Q: A histidine sits on a strand of the target, among arginines and beside a helix rich in leucine and alanine. That is the site on this bacterial PTS EIIA type-2 domain-containing protein, and the binder is a 72-residue minibinder.

Target: MKLHAMLDEGLVLPGLEARDRAGVLREMAGTLAARHGGELDAGLLDKLLKREELGTTAIGHGVAVPHCRAAGLRSPALLLGLSRDGVAFEATDGKPSHVFFLLVSPEDNPGEGLRLLAAIAALTRACRTLASKLLKAPTPAAVLKALRAEEEKSCG

Starting binder: MLEELKEFIKIIKENKIEEQKVKIIMIDELSEDFKDNEEIIKQLEKIKKPKFTDEEISEYIKEFEEIIEKHQ

Computed backbone of the complex, before any changes:
């Protein structure tokens, strides 16, 4: 599975305005829901907030993977958000998160969500400087190009 | 429902959850899905500790596969 193939320029927010965890989730959920023409229900933000209450989705190296499941979704949806200044996301290293992979998975295929979480984690492990590389990109197109380059290097 | 557990086992076998943070994230997902099944919850709790030997992982996989088979 190629993460960059799940994205287009409209699914990249190169400069999140939010300065806290709930704000990041609200901003990203709003964009993802708008792109799906209302197919994602209005409860997307609440599901994301509830998931974060179980424990942080920050995975280190400036990356977090906020995620939940949605009814009626036929294939996973992905949105990439960047915070230039970083947001406190309760990472165990105490550092802010700058790169947010919002992942929404179909309720009837929860194993696919696990596979995508594993893929994001593997990329972050393979490229410890992923956050700094993506933050240098000034546009959604440049962000996607950088993500594709890193993903192709880690997959060989 | 049980397909999710099979996927988790596959990810473990492929050595794809080496990071404690990622392991905890996945276990939190599974624990919510199986919150009414104490046997599965107990098994998920076993792998939360931060370090395992290769032998311990192999034994965990075998035990969990037996539990999954019992629930089919």
């Amino acid at each position: 599975m190629k993460l960059h193939a799940m994205l287009d320029e409209g699914l990249v927010l190169p400069g999140l305005e939010a300065r806290d965890r709930a704000g990041v989730l609200r901003e990203m959920a709003g964009t993802l829901a708008a792109r799906h023409g209302g197919e994602l229900d209005a409860g997307l933000l609440d599901k994301l907030l509830k998931r974060e209450e179980l424990g942080t989705t920050a995975i280190g190296h400036g990356v977090a993977v906020p995620h939940c499941r949605a009814a009626g979704l036929r294939s996973p949806a992905l949105l990439l958000g960047l915070s230039r200044d970083g947001v406190a996301f309760e990472a165990t290293d105490g550092k802010p998160s700058h790169v947010f992979f919002l992942l929404v998975s179909p309720e009837d295929n929860p194993g696919e969500g696990l596979r995508l979480l594993a893929a994001i984690a593997a990329l972050t492990r393979a490229c410890r400087t992923l956050a700094s590389k993506l933050l240098k990109a000034p546009t959604p197109a440049a962000v996607l190009k950088a993500l594709r380059a890193e993903e192709e290097k880690s997959c060989g | 429902m049980l397909e999710e557990l099979k996927e988790f086992i596959k990810i473990i076998k492929e050595n794809k959850i080496e990071e404690q943070k990622v392991k905890i994230i996945m276990i939190d997902e599974l624990s919510e899905d199986f919150k009414d099944n104490e046997e599965i919850i107990k098994q998920l709790e076993k792998i939360k500790k931060p370090k395992f030997t290769d032998e311990e992982i192999s034994e965990y996989i075998k035990e969990f596969e037996e539990i999954i088979e019992k629930h089919q």

How should the comparisons be read?

A: All structures and binding effects here are model predictions, not experimental findings. Each step edits the parent sequence, the best binder so far, and is compared with it. Edited residues are the binder's, and their contact partners are the target's.

Q: The opening step is K21→Q, in the binder's second helix, where the lysine rests against target I59. What happens?

A: It ranks better and becomes the parent sequence. Glutamine hydrogen-bonds to the backbone of T56, so a neutral amide may suit this target loop better than a long, charged side chain.

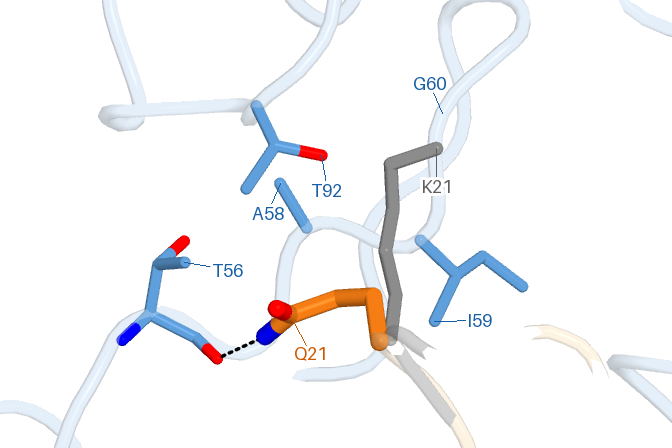
K21→Q near target T56, A58 and I59, with the old side chain gray, the new one orange and target residues blue. Here and below, any dashes link polar atoms that lie close in one sampled model; the text counts only contacts that most of the models share.

Q: What about E29→Y + E32→Y, in the same helix? E29 forms salt bridges with R51 and R69 and hydrogen-bonds to H67, while E32 leans on L54.

A: The pair is predicted to be neutral and is not kept. Y29 reaches S105, G113, L114 and L117, and both tyrosines touch R69. The added packing may just offset the lost salt bridges.

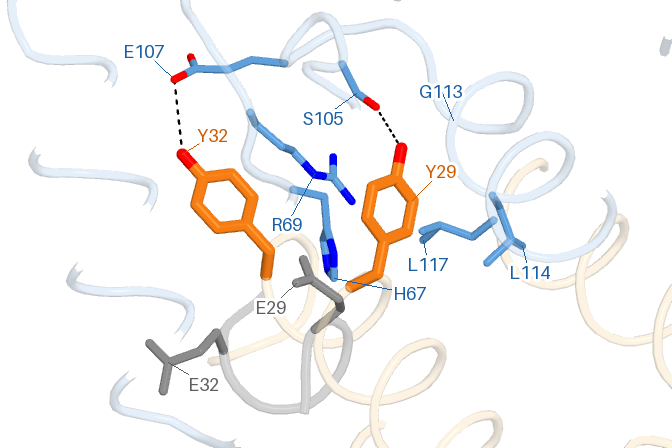
E29→Y + E32→Y with target H67, R69, S105 and L114.

Q: And E29→Y + D33→W, where both original acids pair with R69?

A: The ranking is about level, so the parent sequence stays. Y29 hydrogen-bonds to S105 and the P110 backbone, while W33 lies along R69, E107 and P110. Again, aromatic contact seems to replace charge pairing without net gain.

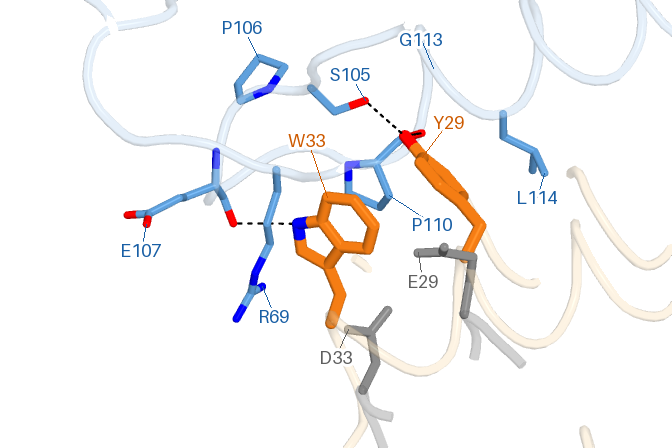
E29→Y + D33→W with target R69, S105, E107 and P110.

Q: F8, in the binder's first helix, only grazes L114. How does F8→M fare?

A: It ranks far worse and is dropped. Methionine finds no lasting target contact, and binder E29 stops packing against H67. The contacts hardly explain so large a loss; the ring may support the binder's own fold.

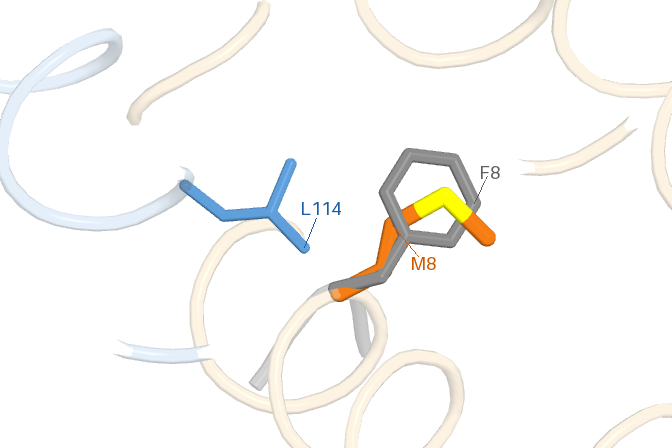
F8→M beside target L114.

Q: N15→E + E19→N falls in the loop between those helices. N15 has no stable partner, and E19 brushes I59 and R125. Any effect?

A: It is predicted to be harmless, but is not adopted. N19 hydrogen-bonds to the I59 backbone, and E15 skims A118 and A122. Binder I25 loses its backbone hydrogen bond with R51, perhaps cancelling any gain.

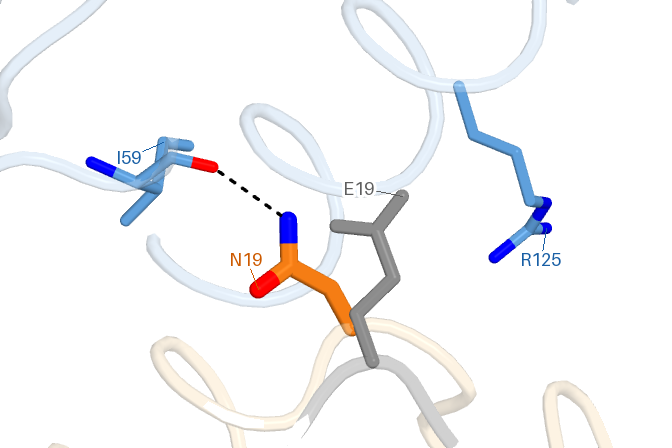
E19→N with target I59 and R125.

Q: Next is V22→T + E29→R. V22, in the second helix, sits against I59 and A121, and E29 engages R51, H67 and R69.

A: This ranks worse and is discarded. T22 keeps only A121, while R29 touches H67, G113 and S105 without the salt bridges. A positive charge near arginines could be the cause, as could a hydroxyl in a nonpolar spot.

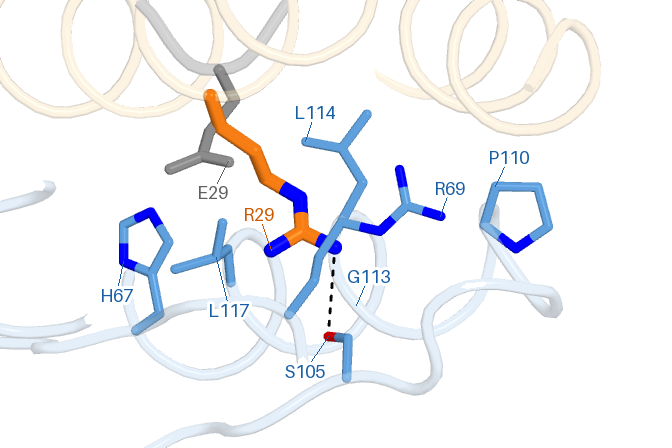
E29→R with target H67, R69, S105 and G113.

Q: What of F8→Y + D28→F? F8 lies at the edge of L114, and D28, in the second helix, is loosely against R51, L54 and G55.

A: The prediction is strongly deleterious, so neither stays. Y8 meets L114 and R115, and F28 meets L54, but the binder shifts and its E4 loses the salt bridge with R69. The new bulk may displace it, though the edits cannot be separated.

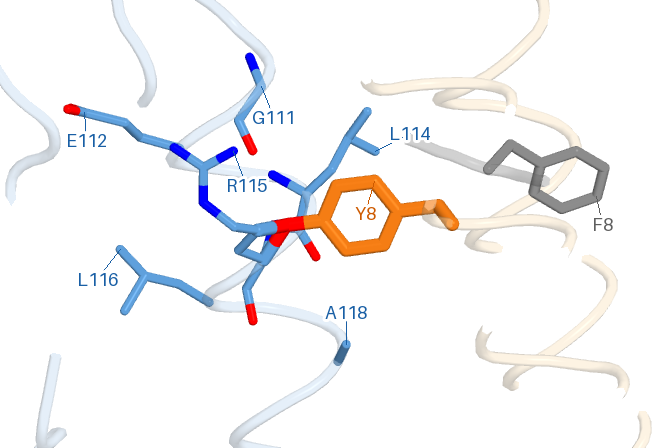
F8→Y with target L114, R115 and A118.

Q: Q21→N + E29→F changes the amide bonded to T56 and the acid between R51, H67 and R69. How does it compare?

A: It ranks worse and is set aside. N21 bonds to the A58 backbone instead, and F29 contacts S105, G113, L114 and L117. Unlike tyrosine, phenylalanine cannot hydrogen-bond to S105, but the shorter amide could equally be responsible.

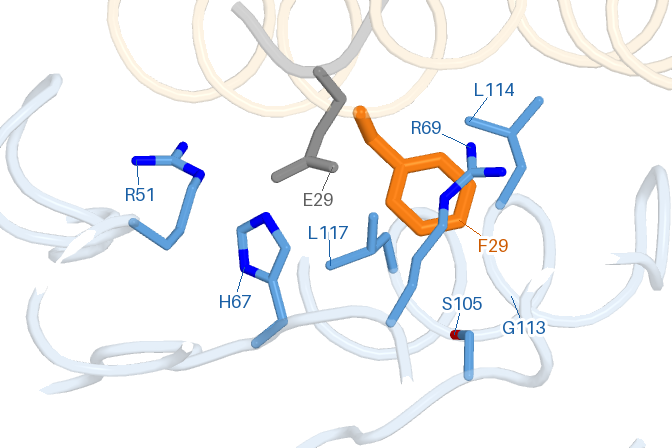
E29→F with target R51, H67, R69, S105 and L114.

Q: M26, in the second helix, covers L114, L117 and A118. What does M26→L do?

A: The predicted effect is neutral, and methionine stays. Leucine retains both target leucines but not A118, which suggests that either nonpolar side chain serves this patch.

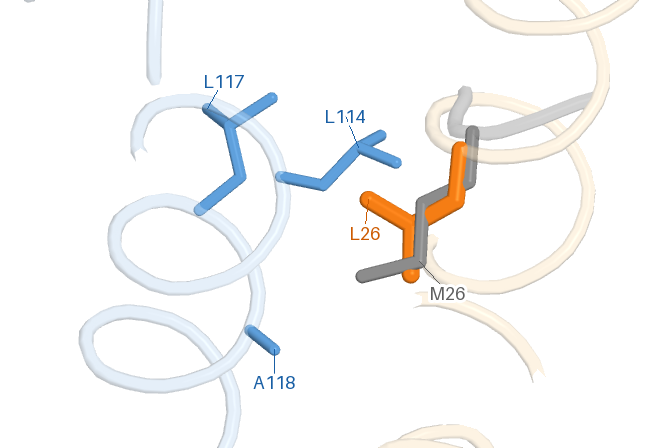
M26→L with target L114, L117 and A118.

Q: Further along that helix, L30 touches L114 and E32 touches L54. What about L30→F + E32→R?

A: Together they are predicted to be harmful and are rejected. F30 still meets L114, R32 hardly reaches L54, and binder E29 loses H67. Extra bulk or positive charge may disturb that neighboring contact.

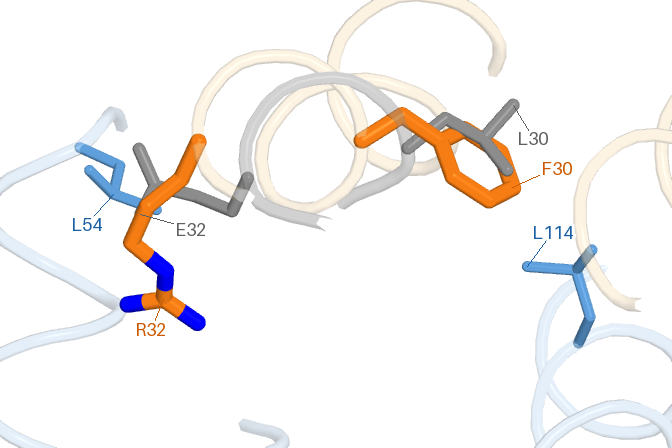
L30→F + E32→R with target L54 and L114.

Q: Then comes E4→Q + E32→D. E4, in the first helix, pairs with R69 and touches P110 and L114; E32 rests on L54.

A: It ranks about the same, leaving the parent sequence unchanged. Q4 keeps only P110, and D32 still meets L54. The salt bridge from position 4 appears dispensable, perhaps because other binder acids already serve R69.

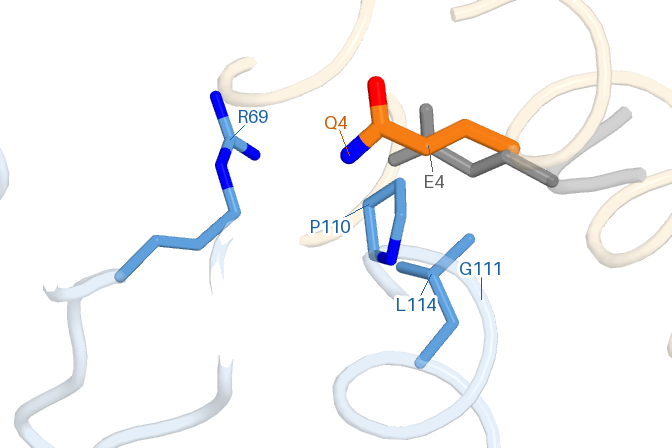
E4→Q with target R69, P110 and L114.

Q: I11, also in the first helix, sits against L114 and A118. How does I11→L turn out?

A: The edit is predicted to be beneficial and joins the parent sequence. Leucine has the same partners, while binder Q21 loses its T56 bond and binder E29 its packing against H67, so contacts do not explain the gain. Leucine's greater preference for helices might.

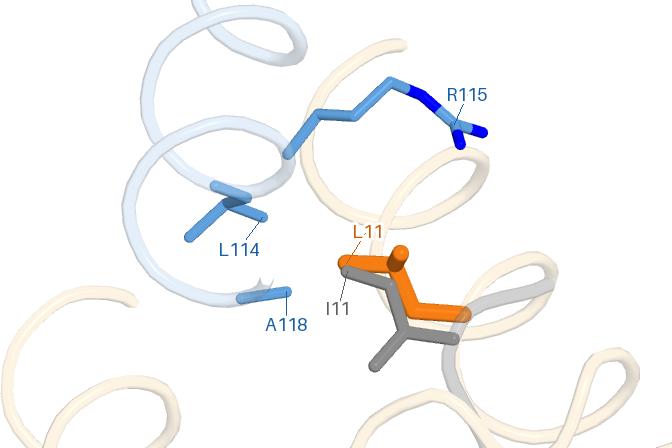
I11→L with target L114, R115 and A118.

Q: One helical turn earlier, E7 touches G111 and forms a salt bridge with R115. What follows from E7→R?

A: It ranks worse, so glutamate remains. The new arginine lies close to R115, probably turning attraction into repulsion. Binder E4 switches from R69 to R115, evidently without making up the loss.

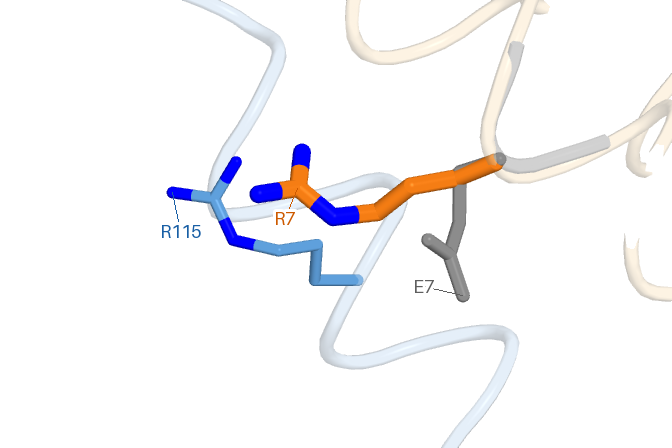
E7→R beside target R115, with the old binder laid onto the new pose.

Q: Consider F8→M + I25→L. F8 grazes L114, while I25, in the second helix, touches T57 and has a backbone hydrogen bond with R51.

A: This ranks far worse and is abandoned. L25 keeps those contacts and adds H67 and L117, while M8 scarcely meets L114. Since F8→M was strongly deleterious alone, it is the likelier cause, and leucine's own effect is unresolved.

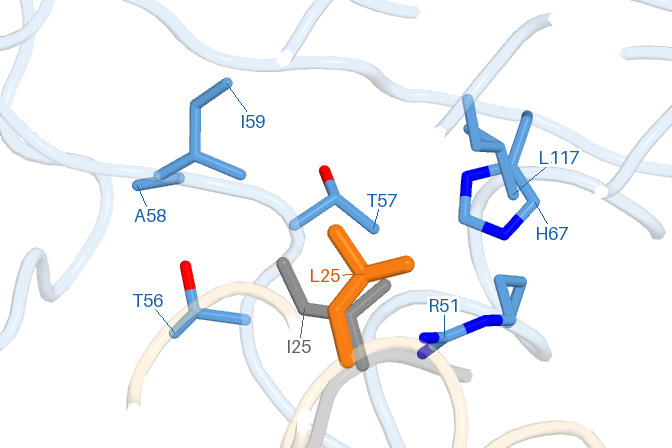
I25→L with target R51, T57, H67 and L117.

Q: What about E18→K + E29→D? E18, in the loop, forms a salt bridge with R125, and in the current parent sequence E29 just hydrogen-bonds to H67.

A: The pair is predicted to be helpful, and both carry forward. D29 keeps that bond, packs against H67 and R51, and forms a salt bridge with R51. K18 touches R125 without a salt bridge. The shorter acid plausibly fits better, though neither edit appears alone.

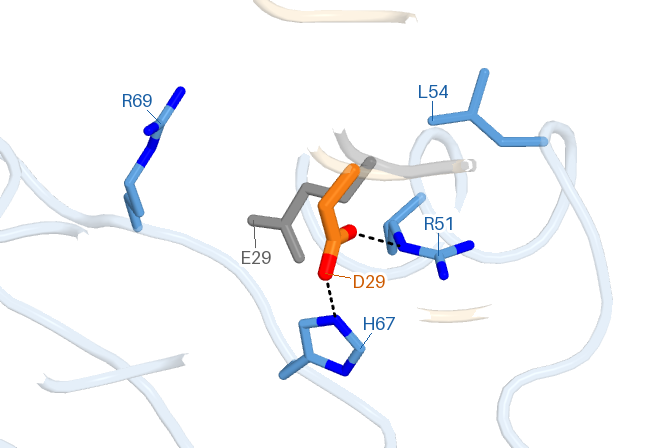
E29→D with target R51, H67 and R69.

Q: In E4→G + D28→I, E4 pairs with R69 and touches P110 and L114, while D28 now rests on L54. What is the result?

A: It ranks better, giving a new parent sequence. G4 has only faint target contact, I28 packs against R51 and L54, and binder Q21 regains its T56 bond. Isoleucine may suit the leucine and the arginine's nonpolar stem, but the credit belongs to the pair.

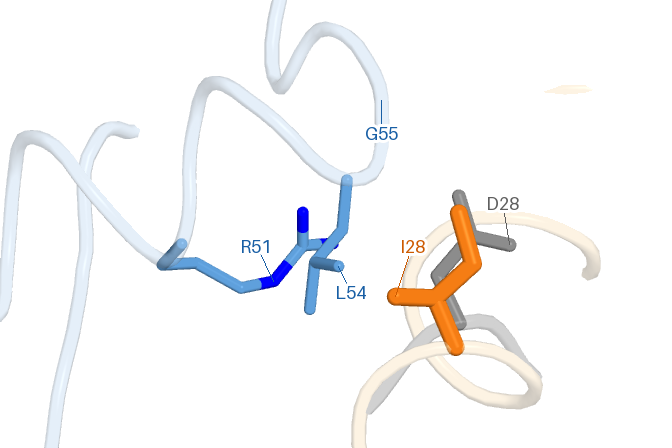
D28→I with target R51, L54 and G55.

Q: And E32→H, where the glutamate still leans on L54?

A: The prediction is neutral, and E32 stays. Histidine makes little contact with L54, suggesting that this position contributes little.

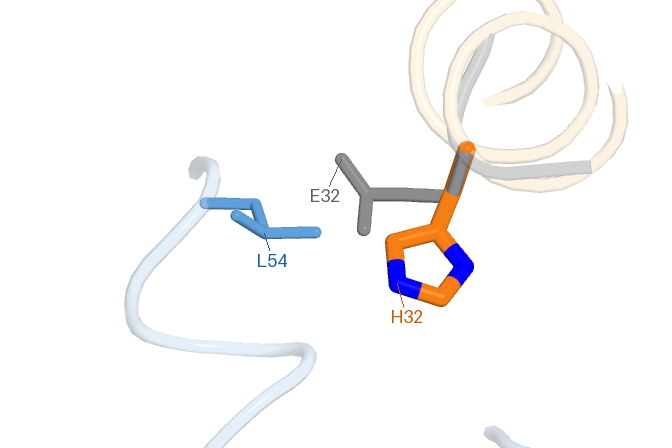
E32→H beside target L54.

Q: Which design ranks best overall?

A: The one carrying E4→G + I11→L + E18→K + K21→Q + D28→I + E29→D. It ranks far better than the start, with a confidently predicted interface.

Final binder: MLEGLKEFIKLIKENKIKEQQVKIIMIIDLSEDFKDNEEIIKQLEKIKKPKFTDEEISEYIKEFEEIIEKHQ

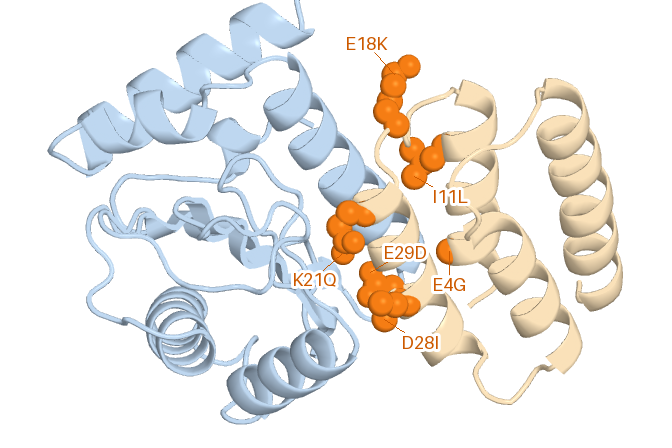
The final complex, with the target pale blue, the binder pale orange and side chains that differ from the start as orange spheres.

Q: What does this target want from a binder?

A: The predictions favor a nonpolar center. Binder L11, M26 and L30 cover the target helix around L114, L117 and A118, with leucine preferred to isoleucine at 11 and tolerated at 26. Binder V22 meets I59 and A121, I25 meets T57 and L117, and I28 meets R51 and L54.

Around that center, they favor acids facing the target's arginines: E7 at R115, E19 at R125, D33 at R69, and D29 at R51 and H67. Glutamine at 21 suits the T56 backbone. Binder positions 4, 18 and 32 appear not to need an acid.

The predictions argue against arginine at 7 and, less certainly, at 29 and 32, and aromatic replacements bring no net gain. Above all, they favor keeping binder F8: it scarcely touches the target, yet every variant replacing it ranks far worse.